# Mutating an antibody Fv against RecX

Our target is the regulatory protein RecX from an unclassified Schaalia: MKSQTSNKGAAAAGSSMDVALRVLGVRDHSCFEMEQKLLSRGFDEAEVHETLGKLQGYGYLDDERFAVLLARSNRGLGRRGLARKMAQKGITSQISEALLEQIDEDEELARALAAARKHSPTSKISSLDRETWQRRLSSFLARRGFSTGVILNVCQQLEDELAQGAEVSFE

Our starting Fv, with each chain numbered sequentially, is: VH: QVQLQQSGAELMKPGASVKISCKATGYTFTDSEMEWVKQRPGHGLEWIGEIHIQFGSAHYNEKFKGKATFTADKSSNTAYMQLSSLTSEDSAVYYCAREKIDEASYFDYWGQGTSVTVSS VL: DIKMTQSPSSMYASLGERVTITCKASQDIEDDLNWFQQKPGKSPKTLIYRADDLADGVPSRFSGSGSGQDYSLTISSLEYEDMGIYYCLQDYDFTFTFGSGTKLEIK

Every structure and binding outcome here comes from computation, not measurement.

## Round 1: light Glu30→Tyr, Tyr49→Phe, Asp53→Gln and Phe94→Trp

For these four mutations, the model predicts essentially unaltered binding. Light 30 gives up its salt bridge to RecX Lys118, while light 49 and 53 lose their polar links to RecX Arg84. In return, the larger ring at light 94 reaches the target's Ile125 and hydrogen-bonds to its His119 backbone. Perhaps gains and losses cancel. The starting design remains our best so far, the incumbent.

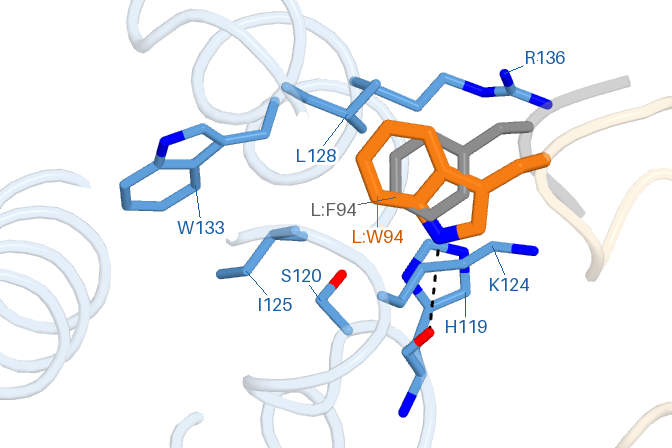
Light Phe94→Trp, with the old side chain in gray, the new one in orange, and RecX residues including His119, Ile125 and Trp133 in blue. Throughout, dashed lines are the polar contacts of just the one model drawn; some don't hold up in repeat predictions, and the text doesn't count them.

## Round 2: heavy Glu103→Ser; light Asp32→Ala and Phe96→Arg

The predicted change in binding here is a decrease. Removing the two acids costs salt bridges to RecX Arg80, Arg143 and Arg144. Light Arg96 replaces a ring that lay against RecX Arg136 and brings a positive charge near RecX Arg143. All three mutations make the binder more positive opposite arginines, a plausible problem, though we cannot apportion blame.

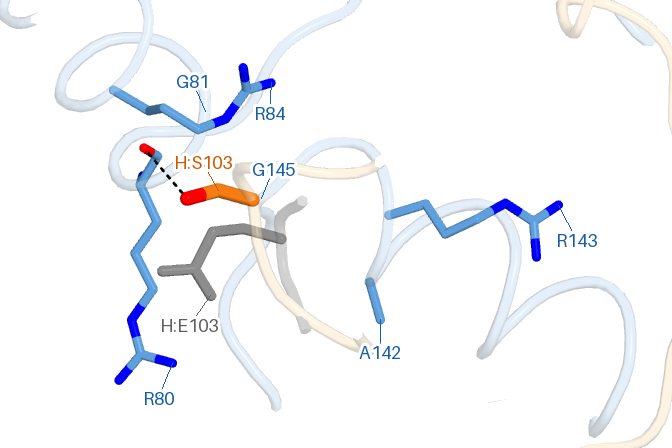
Heavy Glu103→Ser beside RecX Arg80, Arg84 and Arg143.

## Round 3: heavy His52→Gln, Asp102→Tyr and Ser105→Leu; light Tyr92→Gln

What this set does to modelled binding is weaken it. Heavy 52 lets go of RecX Arg135, heavy 105 leaves RecX Arg143, and light 92 loses RecX Phe140. Heavy Tyr102 does settle against RecX Ala142, but that apparently cannot repay the packing lost.

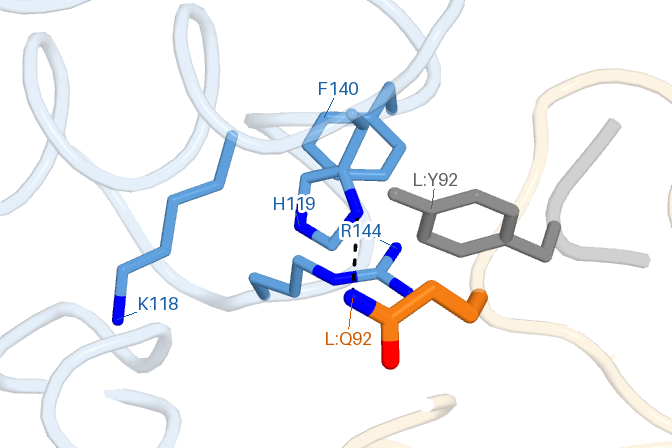
Light Tyr92→Gln near RecX His119 and Phe140.

## Round 4: light Tyr92→Trp

With tryptophan here, the binder is predicted to hold the target about as firmly. Like tyrosine, it rests against RecX His119 and Phe140 and makes a backbone hydrogen bond to that histidine. An added contact with RecX Lys118 brings no evident benefit, so we keep the starting design.

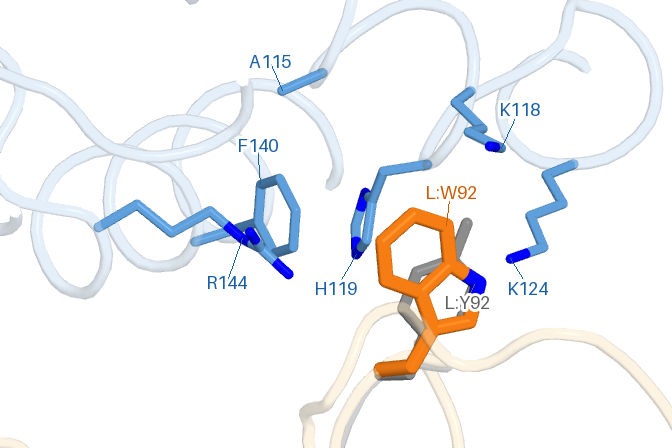
Light Tyr92→Trp among RecX Lys118, His119 and Phe140.

## Round 5: light Glu30→Asp

The computed outcome of this single mutation is a more stable complex. Glutamate forms a salt bridge with RecX Lys118. Aspartate, one methylene shorter, pairs with RecX Arg144 instead, and keeps the existing backbone hydrogen bond to it. Notice that the charge is the same and the partner has changed. Holding one arginine by both backbone and side chain may be the advantage. This design becomes the incumbent.

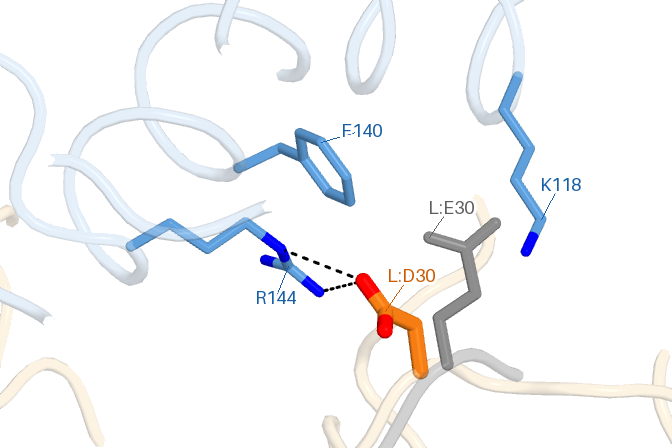
Light Glu30→Asp with RecX Lys118, Phe140 and Arg144.

## Round 6: heavy Tyr106→Ser

Predicted binding after this mutation is about the same. The tyrosine has no lasting contact with the target, and serine only grazes RecX Arg143. Nearby, heavy Ala104 takes over from heavy Ser105 against that arginine, and heavy Glu103 loses its salt bridge to RecX Arg80. The loop seems to tolerate the rearrangement, but the incumbent stays.

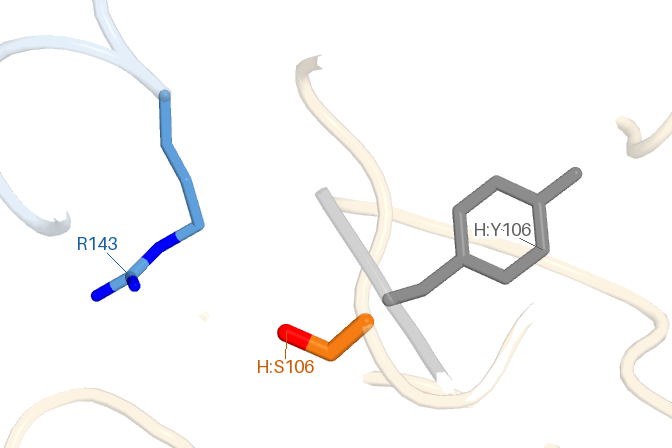
Heavy Tyr106→Ser next to RecX Arg143.

## Round 7: heavy Glu103→Asp; light Asp30→Glu and Phe96→Trp

For this trio, the model reports severely impaired binding. The shorter acid at heavy 103 no longer reaches RecX Arg80. Light 30 swings back from the target's Arg144 to its Lys118, undoing our earlier gain, while light Trp96 keeps the contact with RecX Arg136. Each mutation looks conservative, yet preserving a charge does not guarantee preserving its partner.

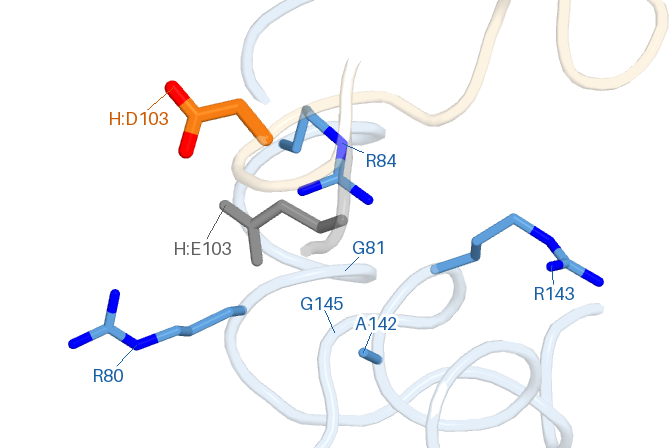
Heavy Glu103→Asp near RecX Arg80, Arg84 and Ala142.

## Round 8: heavy Glu99→Asp

The computed change in binding is a large decrease. Neither acid touches the target consistently, so direct contacts do not explain it. The whole binder shifts, however, and salt bridges to RecX Arg80 and Lys118 disappear. We might infer that heavy Glu99 helps position the CDR-H3 loop and needs its full length to do so.

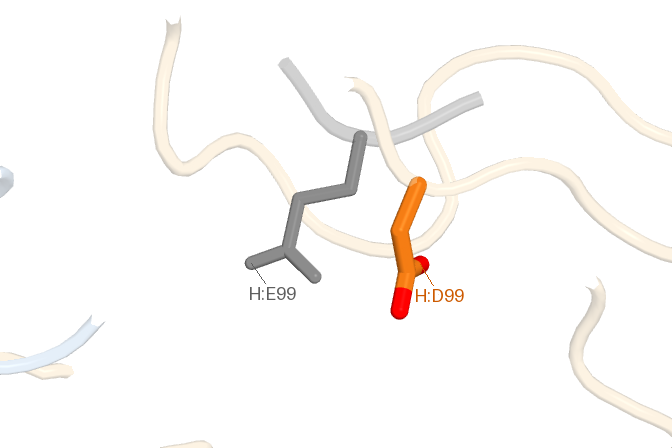
Heavy Glu99→Asp, with no RecX residue close enough to draw.

## Round 9: light Phe94→Gly

This mutation is predicted to weaken binding drastically. The phenylalanine nestles among RecX His119, Lys124, Leu128, Trp133 and Arg136, whose rings and carbon chains offer a nonpolar surface. The glycine variant cannot be placed reliably on the target. Removing the side chain probably empties that site and may also loosen the loop.

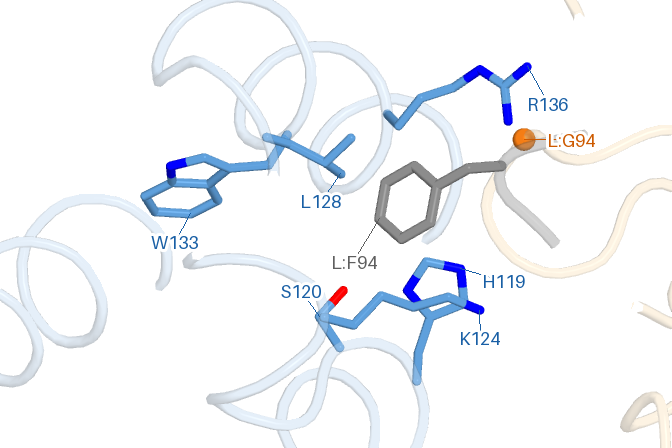
Light Phe94→Gly, laid onto the incumbent's pose, with RecX His119, Leu128 and Trp133.

## Round 10: heavy Ala58→Leu and His59→Thr; light Asp31→Asn

With these mutations, the binder is expected to hold RecX far less firmly. In the incumbent, heavy His59 leans on RecX Thr132, heavy Ala58 skims that same residue, and light Asp31 brushes RecX Lys85. The variant yields no trustworthy complex, so we cannot tell whether added bulk, lost packing or lost charge matters most.

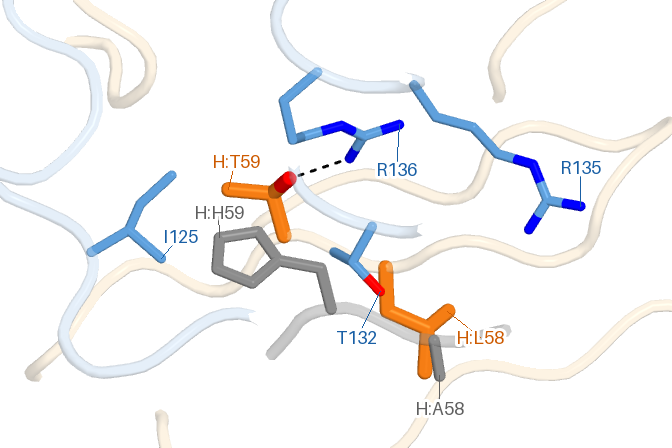
Heavy His59→Thr and Ala58→Leu near RecX Thr132, Arg135 and Arg136.

## Round 11: light Asp30→Ser, Asp53→Asn and Phe94→Leu

The modelled outcome is a greatly destabilized complex. The neutral residues at light 30 and 53 retain hydrogen bonds but surrender salt bridges to RecX Arg144 and Arg84. Light Leu94 still meets the target's Leu128 and Arg136, but misses its His119, Lys124 and Trp133. Charge pairing and packing shrink together, so no single mutation takes the blame.

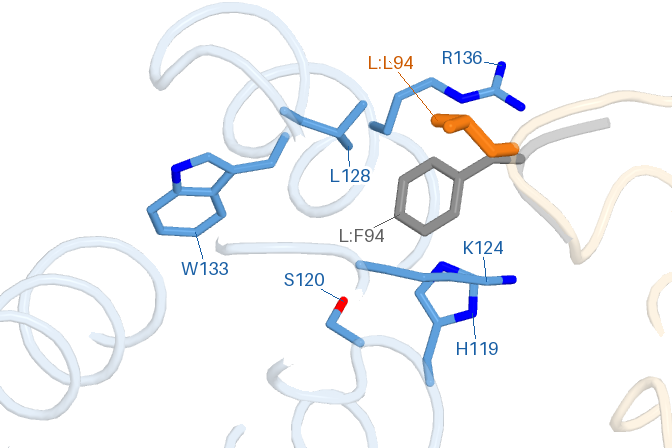
Light Phe94→Leu among RecX His119, Leu128, Trp133 and Arg136.

## Round 12: heavy Ser105→Leu and Tyr106→Ser; light Phe94→Tyr

Predicted binding after these three is stronger. Light Tyr94 preserves the ring's packing and adds a hydrogen bond to RecX Ser120. Heavy Leu105 leaves RecX Arg143 to heavy Ala104, heavy Phe55 meets RecX Glu131, and the salt bridge to RecX Arg80 goes. The new hydroxyl is a tempting explanation, since heavy Tyr106→Ser alone changed little, but it is not tested by itself. All three mutations join the incumbent.

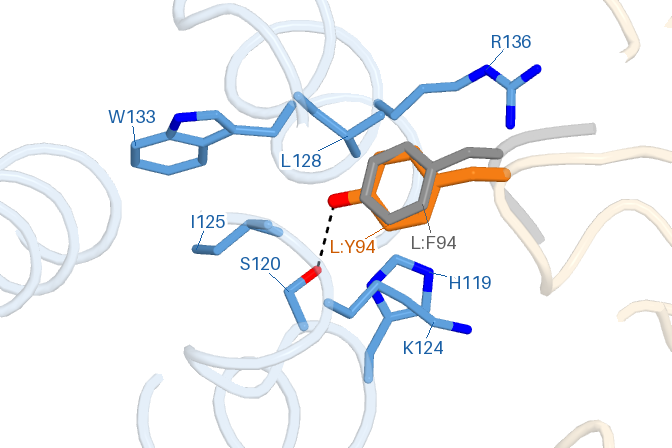
Light Phe94→Tyr with RecX Ser120, Leu128 and Trp133.

## Round 13: heavy Glu50→Tyr and Ser106→Arg; light Tyr92→Val

Here the model returns sharply impaired binding, with no dependable arrangement to inspect. We can reason only from the incumbent, where heavy Glu50 bridges RecX Arg135 and Arg136, light Tyr92 covers RecX His119 and Phe140, and heavy Ser106 lies near RecX Arg143. Removing an acid and adding an arginine probably suits this positive surface poorly.

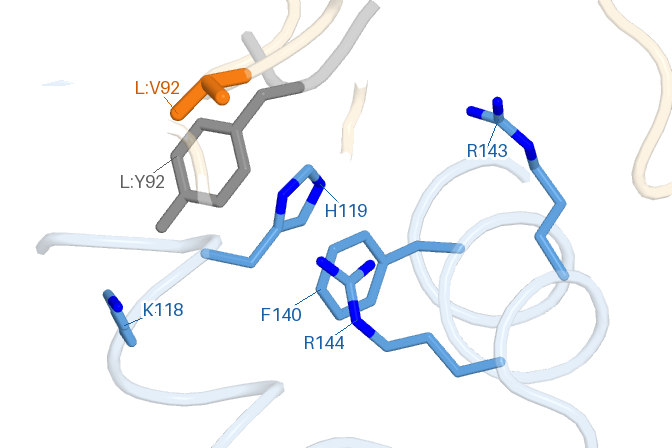
Light Tyr92→Val beside RecX His119, Phe140 and Arg143.

## Round 14: heavy Gln54→Pro; light Asp91→Asn, Tyr92→Ile and Tyr94→Leu

The predicted change in binding for this set is an increase. Light Ile92 loses a backbone hydrogen bond but adds RecX Pro121 to its packing against His119 and Phe140, a nonpolar patch suited to a branched side chain. Light Asn91 keeps the aspartate's contacts with RecX Arg143, while light Asp30 and Asp32 gain packing on RecX His119 and Arg143, respectively. Heavy 54 has no steady contact before or after.

Light Leu94 touches much less than tyrosine does, and light Asp93 loses its salt bridge to RecX Lys124. Leucine at light 94 also appeared in the round 11 loss, so the accompanying residues seem to matter. Perhaps the light loops now seat better as a whole. We carry all four mutations forward.

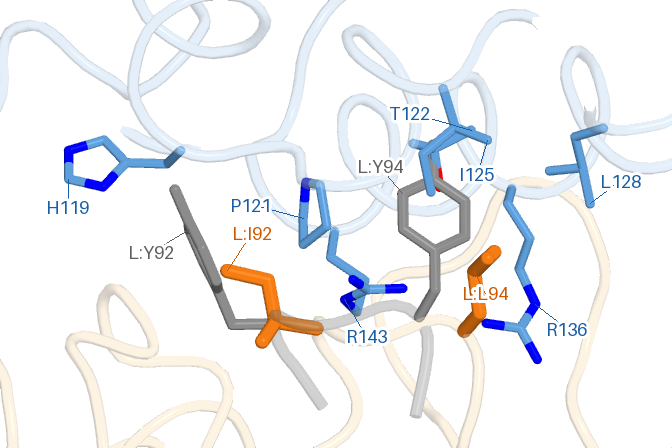
Light Tyr94→Leu and Tyr92→Ile with RecX His119, Pro121 and Leu128.

## Round 15: heavy Ser57→Asp; light Asp30→Glu, Asp32→Glu and Asp53→Thr

What these mutations do to computed binding is weaken it greatly, leaving the binder's placement uncertain. Heavy Ser57 hydrogen-bonds to RecX Glu131 in the incumbent, so an aspartate there could be repelled. Longer acids at light 30 and 32 may fit poorly against RecX Arg143 and Arg144, and changing light 53 risks its hydrogen bond to RecX Gln88.

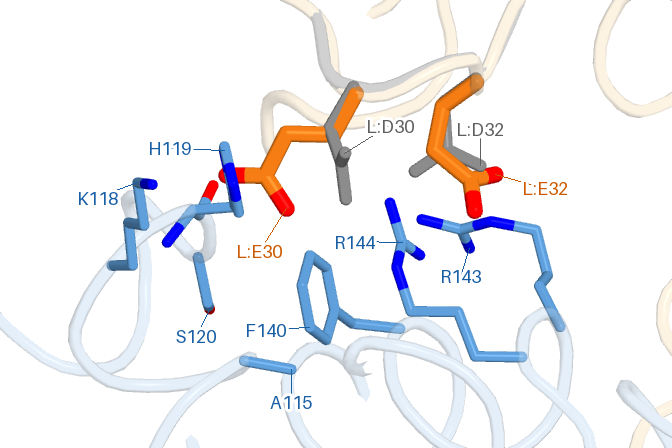
Light Asp30→Glu and Asp32→Glu, laid onto the incumbent's pose, near RecX His119, Arg143 and Arg144.

## Round 16: light Asn91→Glu

With glutamate here, the modelled binder holds the target less firmly. You might expect an acid to pair with RecX Arg143, but no salt bridge forms. The backbone hydrogen bond survives, packing against that arginine is lost, and light Arg50 stops resting on RecX Arg144. A new contact between light Leu94 and RecX Pro121 apparently cannot compensate.

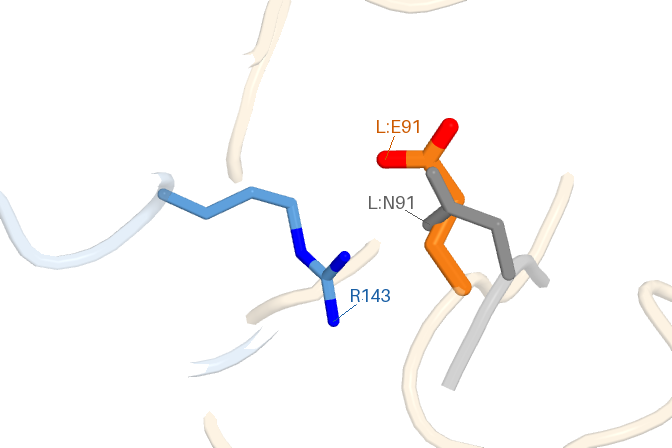
Light Asn91→Glu beside RecX Arg143.

## Round 17: heavy Phe55→Gly; light Asp32→Thr and Asn91→Tyr

The predicted outcome is a much less stable complex. Heavy 55 loses its contact with RecX Glu131. Light Thr32 offers a hydrogen bond to RecX Arg144 where aspartate formed salt bridges to both Arg143 and Arg144. Light Tyr91 still lies against RecX Arg143, but without the backbone hydrogen bond. Salt bridges appearing at heavy Glu99 and light Asp93 seem unable to offset these losses, and the incumbent stands.

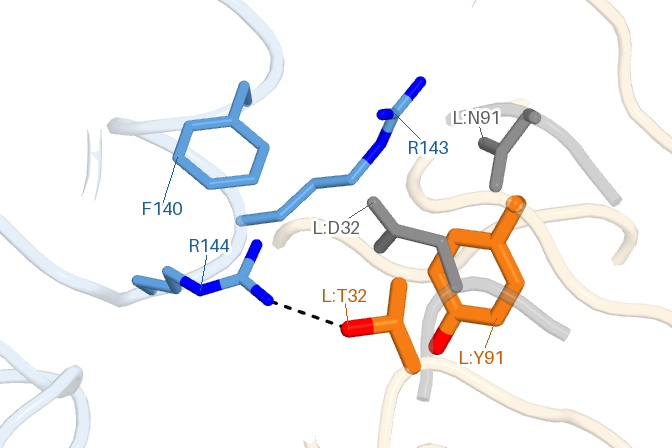
Light Asp32→Thr and Asn91→Tyr with RecX Phe140, Arg143 and Arg144.

## The mutations carried forward

The round 14 design is our overall best, with far better predicted binding than the start. It carries heavy Gln54→Pro, Ser105→Leu and Tyr106→Ser, with light Glu30→Asp, Asp91→Asn, Tyr92→Ile and Phe94→Leu.

Its sequence is: VH: QVQLQQSGAELMKPGASVKISCKATGYTFTDSEMEWVKQRPGHGLEWIGEIHIPFGSAHYNEKFKGKATFTADKSSNTAYMQLSSLTSEDSAVYYCAREKIDEALSFDYWGQGTSVTVSS VL: DIKMTQSPSSMYASLGERVTITCKASQDIDDDLNWFQQKPGKSPKTLIYRADDLADGVPSRFSGSGSGQDYSLTISSLEYEDMGIYYCLQNIDLTFTFGSGTKLEIK

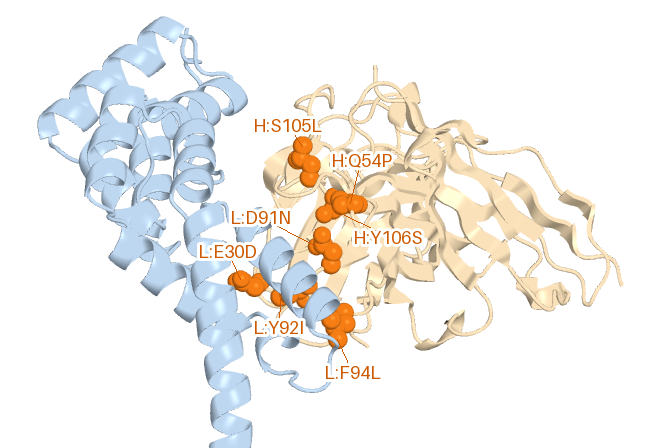
The final complex, with RecX in pale blue, the binder in pale orange, and side chains that differ from the start as orange spheres.

So what does RecX want from a binder? The predictions favor well-placed acids facing its helical arginines. Heavy Glu33 pairs with RecX Arg135, and heavy Glu50 with both Arg135 and Arg136. Short aspartates at light 30 and 32 together engage RecX Arg143 and Arg144, with the clearest evidence at light 30. Heavy 99, which ends up hydrogen-bonded to RecX Ser139, prefers the longer glutamate.

Beside those charges, the predictions favor nonpolar bulk: light 92 against RecX His119, Pro121 and Phe140, light 94 against RecX Leu128, and light Phe96 against RecX Arg136. Light 92 and 94 can be aromatic or aliphatic in suitable company, while light 91 does better with asparagine than glutamate.

They argue against stripping light 94 to glycine and against treating aspartate and glutamate as interchangeable. More tentatively, because those mutations came in groups, they discourage new arginines near RecX Arg143 and an acid facing RecX Glu131. Negative charge appears to help on this target only where the side chain fits and reaches a partner.